Interviewer: How does a nanobody grip a site where exposed aromatic and aliphatic side chains lie among charged ones, and loops offer bare backbone for hydrogen bonding? That is the problem posed by a TfoX/Sxy family protein from Hyphomicrobiales.

The target sequence is: MAFDDPESIRELFSAFGTVSVRRMFGGHGVFADGLMFALESDGELFLKADDLTIPKLAAENSEPFVYKAKGREVALSYWKLPERLYDEPDDFAGFAREAFGAAQRAVRMKPKTKKAPKPEPKTKKQKPKRR

The starting nanobody is: QVQLVESGGGSVQAGGSLRLSCAASGNVGSIKAIGWFRQGPGKEREGVASIIPLVDKTYYTDSVKGRFTISQDNAKNTIYLQMNSLKPEDTAMYFCAGGLYYTRSPLNPSFYNYWGRGTQVTVSS

Computed backbone of the complex, before any changes:
């Protein structure tokens, strides 16, 4: 019922594959290939989500982990694991793969710069490299 | 139960840097948010920076944006505040605080449950 120890979390995620579970303030992070795609807080599990995955989660009556404050949106993109999936390993694995996909997409879209202005992709400047 | 111990305060000239540390012990898994707060002479306690560690989301009051950075070290159960380009108005007692709940107001001291005893930061002109 409550998933607040690493072994129980790893067992649940075994339908998806091998994961690393790391203790953190507030709970545990769940990682695959070094990328966090799920988390545990207060014995409940949450999956990384984005615009591509949220509709399916919402159809299962899921809800966001942390309400967005002051317009910062990126860190609030975790949604509660739908309750029925705890007993449905094949469906769970599907949702977990979608969460991993969302985490991968988020990394590809993040600017690498921490303080400096973000890189500007508009420079698709392959404008004619004239000869 | 959670204990929070601040360190790293001291005196520095304007333009200088300091790094504060907040070492947490006890049931750190219960702490959903951790923040730095400060209280200057004759002023009310105000939020400076906070973090929701599980999702690495940070918040800063406007007067410190671009100068202060909050960060975490999970292996040491420690939260840091790197303070650069310090100004005399940054002079205050700085407190680490831990909250048991997620909140939309992460810089509001009323939502924090555990508090350290504070560390003094003094910035000379």
């Amino acid at each position: 019922m409550a998933f607040d120890d690493p072994e129980s979390i790893r067992e649940l995620f075994s339908a998806f594959g091998t994961v690393s579970v790391r203790r953190m303030f507030g709970g545990h992070g769940v990682f695959a290939d070094g990328l966090m795609f799920a988390l545990e807080s207060d014995g409940e599990l949450f999956l990384k989500a984005d615009d591509l995955t949220i509709p399916k989660l919402a159809a299962e009556n899921s809800e966001p982990f942390v309400y967005k404050a002051k317009g910062r949106e990126v860190a609030l993109s975790y949604w509660k694991l739908p309750e029925r999936l705890y007993d449905e390993p094949d469906d769970f694995a599907g949702f977990a793969r979608e969460a991993f996909g969302a985490a991968q997409r988020a990394v590809r879209m993040k600017p690498k710069t921490k303080k400096a202005p973000k890189p500007e992709p508009k420079t698709k400047k392959q404008k004619p490299k004239r000869r | 139960q959670v204990q929070l111990v601040e360190s790293g305060g001291g005196s520095v000239q304007a333009g200088g840097s300091l790094r504060l540390s907040c070492a947490a012990s006890g049931n750190v898994g219960s702490i959903k948010a951790i923040g730095w707060f400060r209280q200057g002479p004759g002023k009310e306690r105000e939020g400076v920076a906070s973090i929701i560690p599980l999702v690495d989301k940070t918040y800063y009051t406007d007067s410190v944006k671009g100068r202060f950075t909050i960060s975490q070290d999970n292996a040491k159960n420690t939260i840091y505040l790197q303070m650069n380009s310090l100004k005399p108005e940054d002079t205050a007692m700085y407190f680490c605080a831990g909250g048991l709940y997620y909140t939309r107001s992460p810089l509001n001291p009323s939502f924090y449950n555990y508090w350290g005893r504070g560390t003094q930061v003094t910035v000379s002109s």

Designer: Every structure and outcome here is computed by a prediction model, with no binding measured. Numbering runs sequentially along each chain, not by an antibody scheme.

At the start, binder A24, V28, I31, I34, P53 and I79 surround target F25. CDR1 makes backbone hydrogen bonds to target G26, and binder K32 forms a salt bridge with target D42. CDR2 covers a hydrophobic patch that includes target L39, F65 and Y78.

Interviewer: The first trial is T103V, at a CDR3 threonine with no steady target contact. Does it loosen the binder's hold?

Designer: Yes, the predicted hold is reduced, so the start remains our baseline, the best design so far. The variant cannot be placed with confidence, which leaves the loss unexplained.

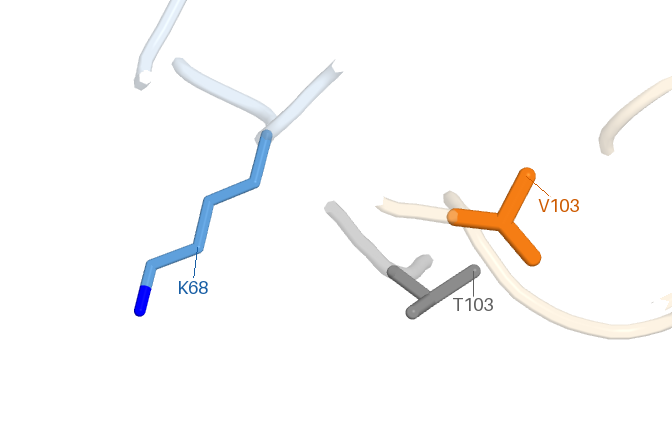
T103V near target K68, with the old side chain gray, the new one orange and target residues blue. Only one of the repeated predictions is pictured each time, with dashes for its possible hydrogen bonds; a bond that most other predictions lack is treated as absent in the text.

Interviewer: In CDR2, V55 rests on target F65 and Y78, while Y59 grazes target A69. Would binding suffer with V55R+Y59Q?

Designer: Yes, predicted binding suffers badly, and no reliable pose emerges. Putting a charge against two aromatic rings in a hydrophobic patch may be costly, though Y59Q could share the blame.

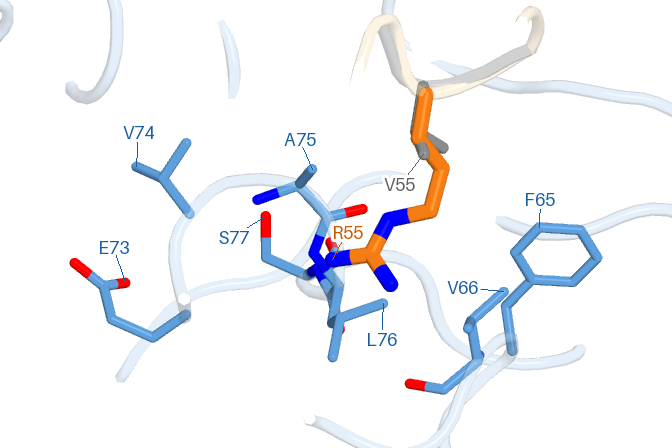
V55R overlaid on the earlier pose, near target F65, V74 and L76.

Interviewer: K57, also in CDR2, has no lasting contact with the target. Give me a call on K57L: keep, cut or indifferent?

Designer: Keep; predicted binding improves, and K57L enters the baseline. The leucine lightly touches target V74 and L76. A nonpolar side chain probably suits that edge of the patch better than lysine does.

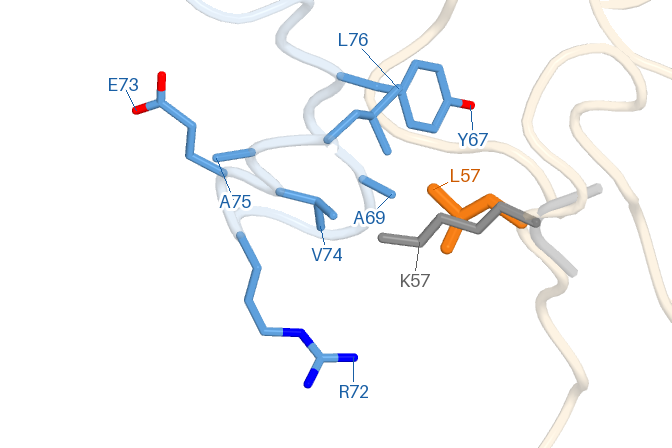
K57L with target Y67, V74 and L76.

Interviewer: In CDR1, I31 lies against target F25 and bonds through its backbone to target G26. Binder T103 now has a backbone hydrogen bond to target Y67. What is the expected outcome of I31A+T103V?

Designer: Likely comparable to the baseline, so neither edit is kept. Both hydrogen bonds survive. Alanine loses the contact with target F25, but binder N77 picks one up, and binder N74 gains a hydrogen bond to target R22. Since T103V hurt earlier, I31A may be offsetting it, although the baseline has changed since then.

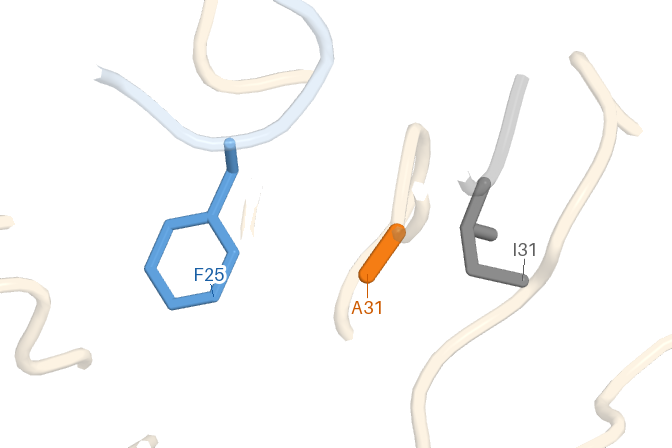
I31A beside target F25.

Interviewer: I52 in CDR2 has no steady partner, and R104 in CDR3 brushes target K68, A69 and K70. After I52L+R104S, how well does the nanobody bind?

Designer: Less well than before, by prediction, so the baseline stands. The pose shifts and S104 settles against target K68, while L52 still has no partner. These contacts don't explain the decline.

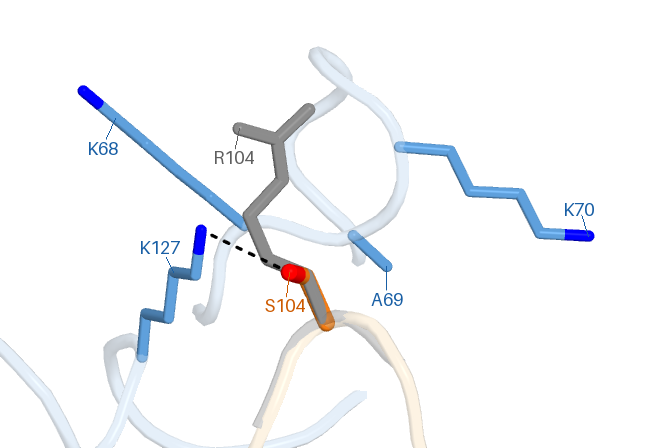
R104S near target K68, A69 and K70, with the old binder overlaid on the new pose.

Interviewer: R104W+P106L replaces that same arginine and a CDR3 proline that just reaches target Y67. Does it weaken the hold?

Designer: No, the modelled hold is about the same, and the baseline stays. W104 leans on target A69, while L106 makes no steady contact. A small gain and a small loss may cancel.

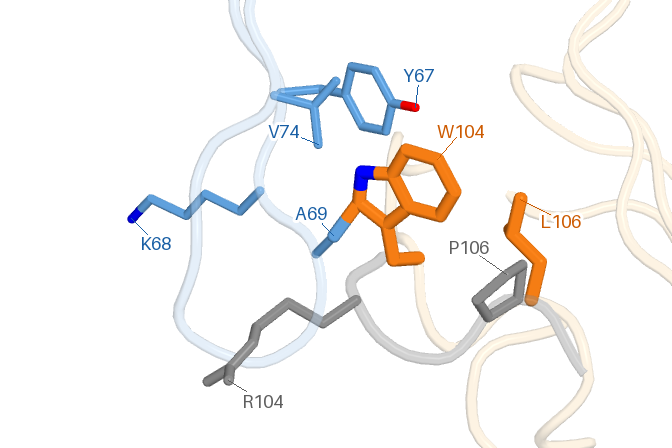
R104W+P106L near target Y67, K68 and A69, with the old binder overlaid on the new pose.

Interviewer: Binder I31 still meets target F25 and G26, and binder V55 sits on target F65, L76 and Y78. Would binding suffer with I31A+V55F?

Designer: No, it is predicted to improve, and both edits join the baseline. The pose shifts, and F55 reaches target L39 as well as valine's three partners. A31 keeps the backbone bond but leaves target F25, and binder N74 again bonds to target R22. The larger ring plausibly fills the patch better, though this trial cannot divide the credit.

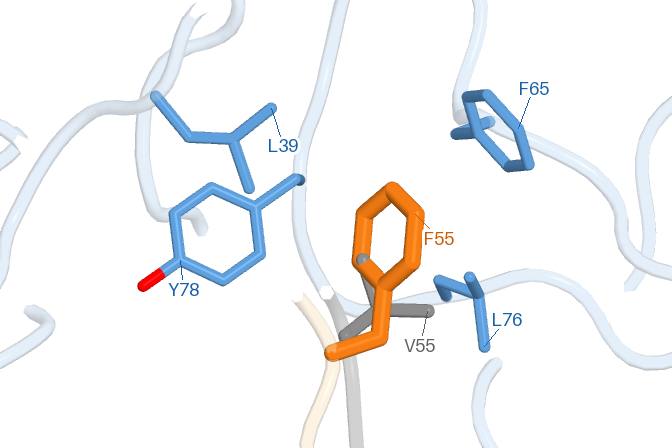
V55F among target L39, F65, L76 and Y78.

Interviewer: Y101 in CDR3 lies against K129 in the target's basic tail. Y101R: keep, cut or indifferent?

Designer: Indifferent; computed binding is flat, so tyrosine stays. Arginine finds no steady partner, which suggests that the tail contact is worth little.

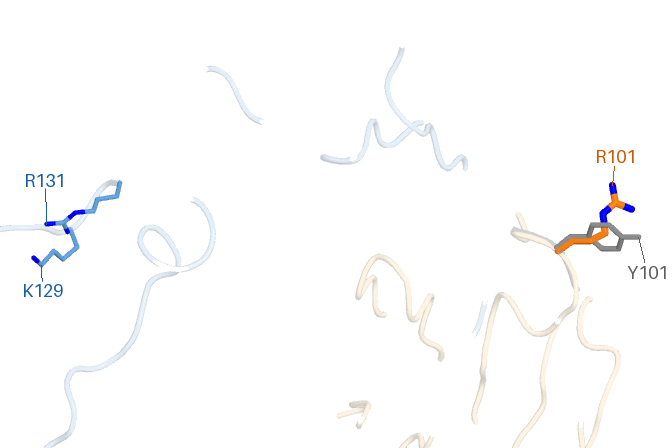
Y101R with target K129 and R131.

Interviewer: G29 in CDR1 bonds backbone to backbone with target G26, and D56 in CDR2 has no stable contact. Report the expected outcome of G29S+D56G.

Designer: Likely comparable, leaving the baseline unchanged. In a shifted pose, S29 keeps that bond, adds one to target G27, and nestles against target R23 and G27. G56 has no partner. Binder F55 trades target L39 for V66 and Y67, binder L57 gains target V74, and binder N74 loses target R22. The gains and losses seem to balance.

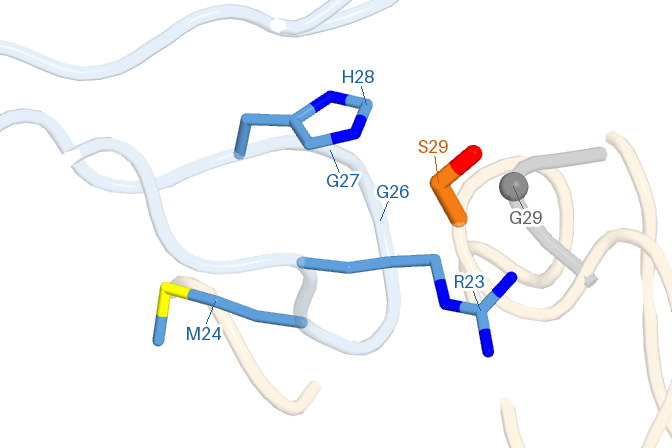
G29S beside target R23, G26 and G27.

Interviewer: G29V+Y101M changes that same glycine, bonded to target G26, and the tyrosine on target K129. How well does this variant bind?

Designer: Far less well, the prediction says, so both edits are dropped. The pose moves, V29 only skims target R23 through G26 without the backbone bond, and M101 has no steady contact. Binder L54 gains target S41, but binder V28 loses target R23 and F25, and binder N74 loses target R22. Since Y101R was tolerated, I suspect the valine: its branched side chain may distort a loop that accepts glycine or serine.

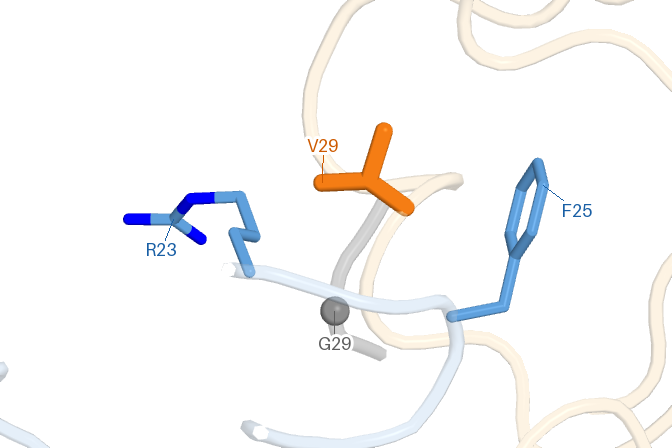
G29V near target R23 and F25, with the old binder overlaid on the new pose.

Interviewer: P53 in CDR2 presses against target F25. Does P53N reduce the hold?

Designer: Yes, the predicted hold is greatly reduced, so proline stays. N53 still touches target F25 and even hydrogen-bonds to its backbone, while binder N74 loses target R22. The new bond apparently cannot replace a rigid, nonpolar wall beside the aromatic ring.

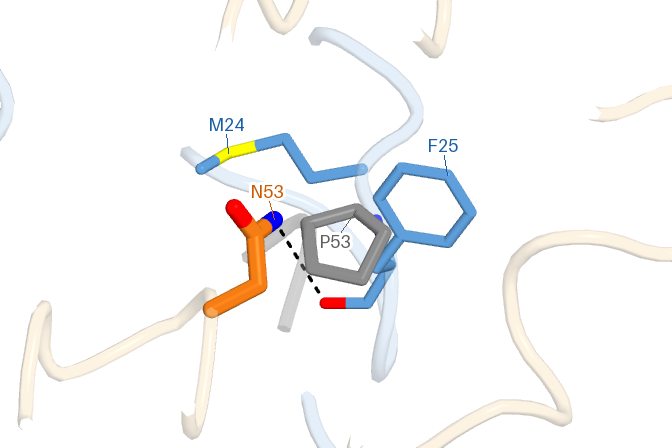
P53N beside target M24 and F25.

Interviewer: With binder P53 on target F25 and binder Y101 on target K129, would binding suffer from P53K+Y101F?

Designer: Yes, modelled binding suffers severely, and the pair is discarded. There is no trustworthy pose to inspect. Lysine is the likelier cause, since Y101F is conservative and position 53 has already responded poorly to a polar residue.

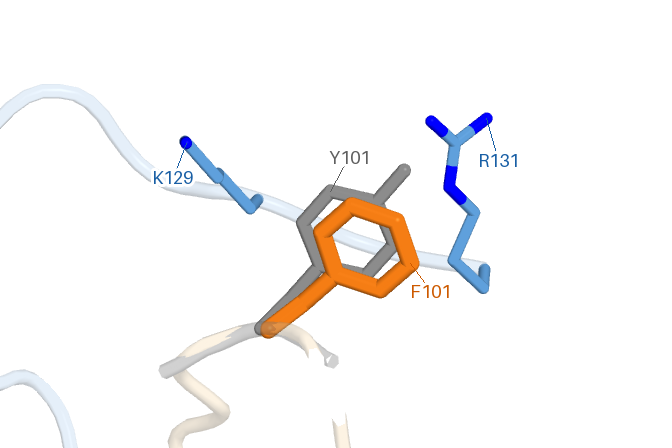
Y101F overlaid on the earlier pose, near target K129 and R131.

Interviewer: I34 in CDR1 contacts target F25, and F111 in CDR3 has no steady target contact. Your call on I34V+F111E?

Designer: Keep; predicted binding improves, and both enter the baseline. V34 still touches target F25, and binder A31 now does too, while E111 has no steady partner. The smaller valine may let the ring seat more snugly. Glutamate might also suit the target's basic regions from a distance, and neither edit is tested alone.

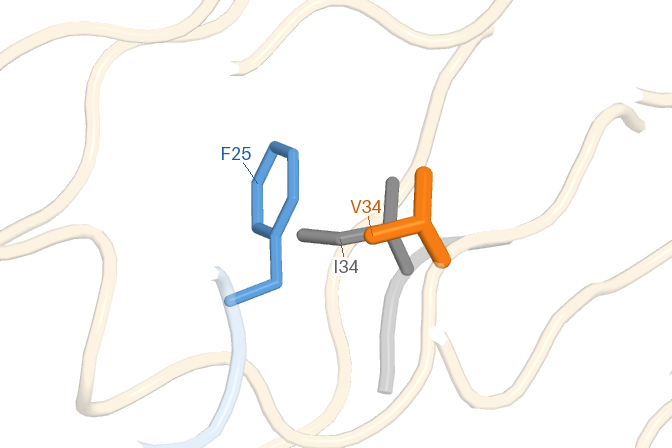
I34V beside target F25.

Interviewer: Binder F55 covers target L39, F65, L76 and Y78. Binder R104 now lies against the like-charged target K68 and shares a backbone bond with target K70. What do you expect from F55V+R104A?

Designer: Binding is likely impaired in the model, so the baseline holds. A104 keeps the backbone bond, shedding both the nearby like charge and the packing. V55 reaches only target F65 and L76, while binder L54 gains target G27. Poorer coverage of the patch is a plausible cause, though R104A may contribute.

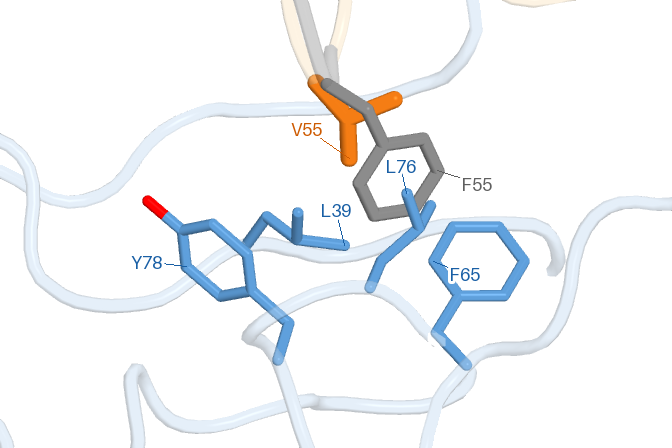
F55V among target L39, F65, L76 and Y78.

Interviewer: Binder A31 touches target F25 and bonds to target G26, and binder F55 covers the same patch. After A31I+F55V, how well does it bind?

Designer: Much less well, by prediction. I31 keeps both of alanine's contacts, but V55 retains only target L76, and binder N74 loses target R22. This supports the pairing of a small residue at 31 with a ring at 55, without separating them.

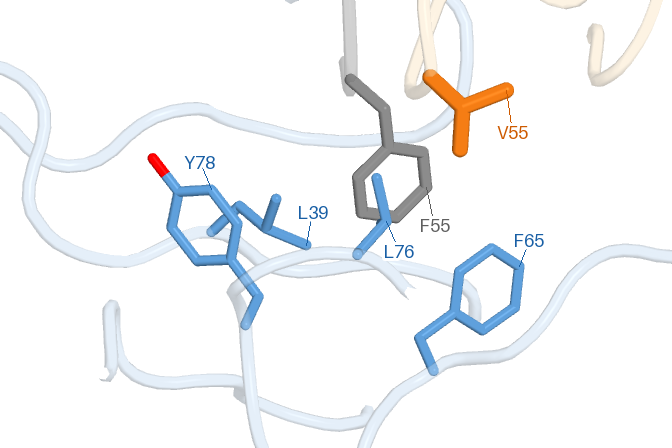
F55V, made alongside A31I, with target L39, F65, L76 and Y78.

Interviewer: Which design is best overall?

Designer: The one carrying I31A+I34V+V55F+K57L+F111E. It is predicted to bind far better than the start, with a confidently modelled interface.

Its sequence is: QVQLVESGGGSVQAGGSLRLSCAASGNVGSAKAVGWFRQGPGKEREGVASIIPLFDLTYYTDSVKGRFTISQDNAKNTIYLQMNSLKPEDTAMYFCAGGLYYTRSPLNPSEYNYWGRGTQVTVSS

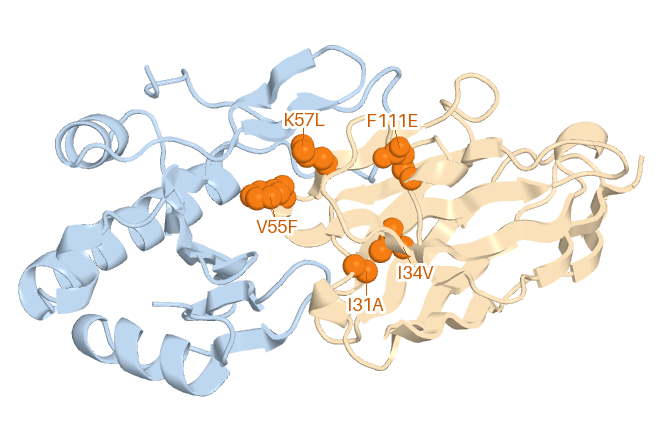
The final complex, with the target pale blue, the binder pale orange and side chains that differ from the start as orange spheres.

Interviewer: So what does this target want from a binder?

Designer: The predictions favor a nonpolar pocket around target F25, lined by binder A24, V28, A31, V34, P53 and I79, with proline at 53 and apparently compact residues at 31 and 34. They also favor hydrophobic cover from CDR2: an aromatic ring at 55 over target L39, F65, L76 and Y78, flanked by leucines at 54 and 57.

Polar contacts frame those patches. The backbones of binder G29 and A31 bond to target G26, and those of binder T103 and R104 to target Y67 and K70. Binder K32, N74 and Y102 pair with target D42, R22 and S41, though none of those three is edited. Binder position 101 appears tolerant.

The predictions argue against polar or charged replacements at 53 and, on the starting design, valine at 103. With less certainty, because the edits come in pairs, they also argue against valine at 29, arginine or a return to valine at 55, and small side chains at 104.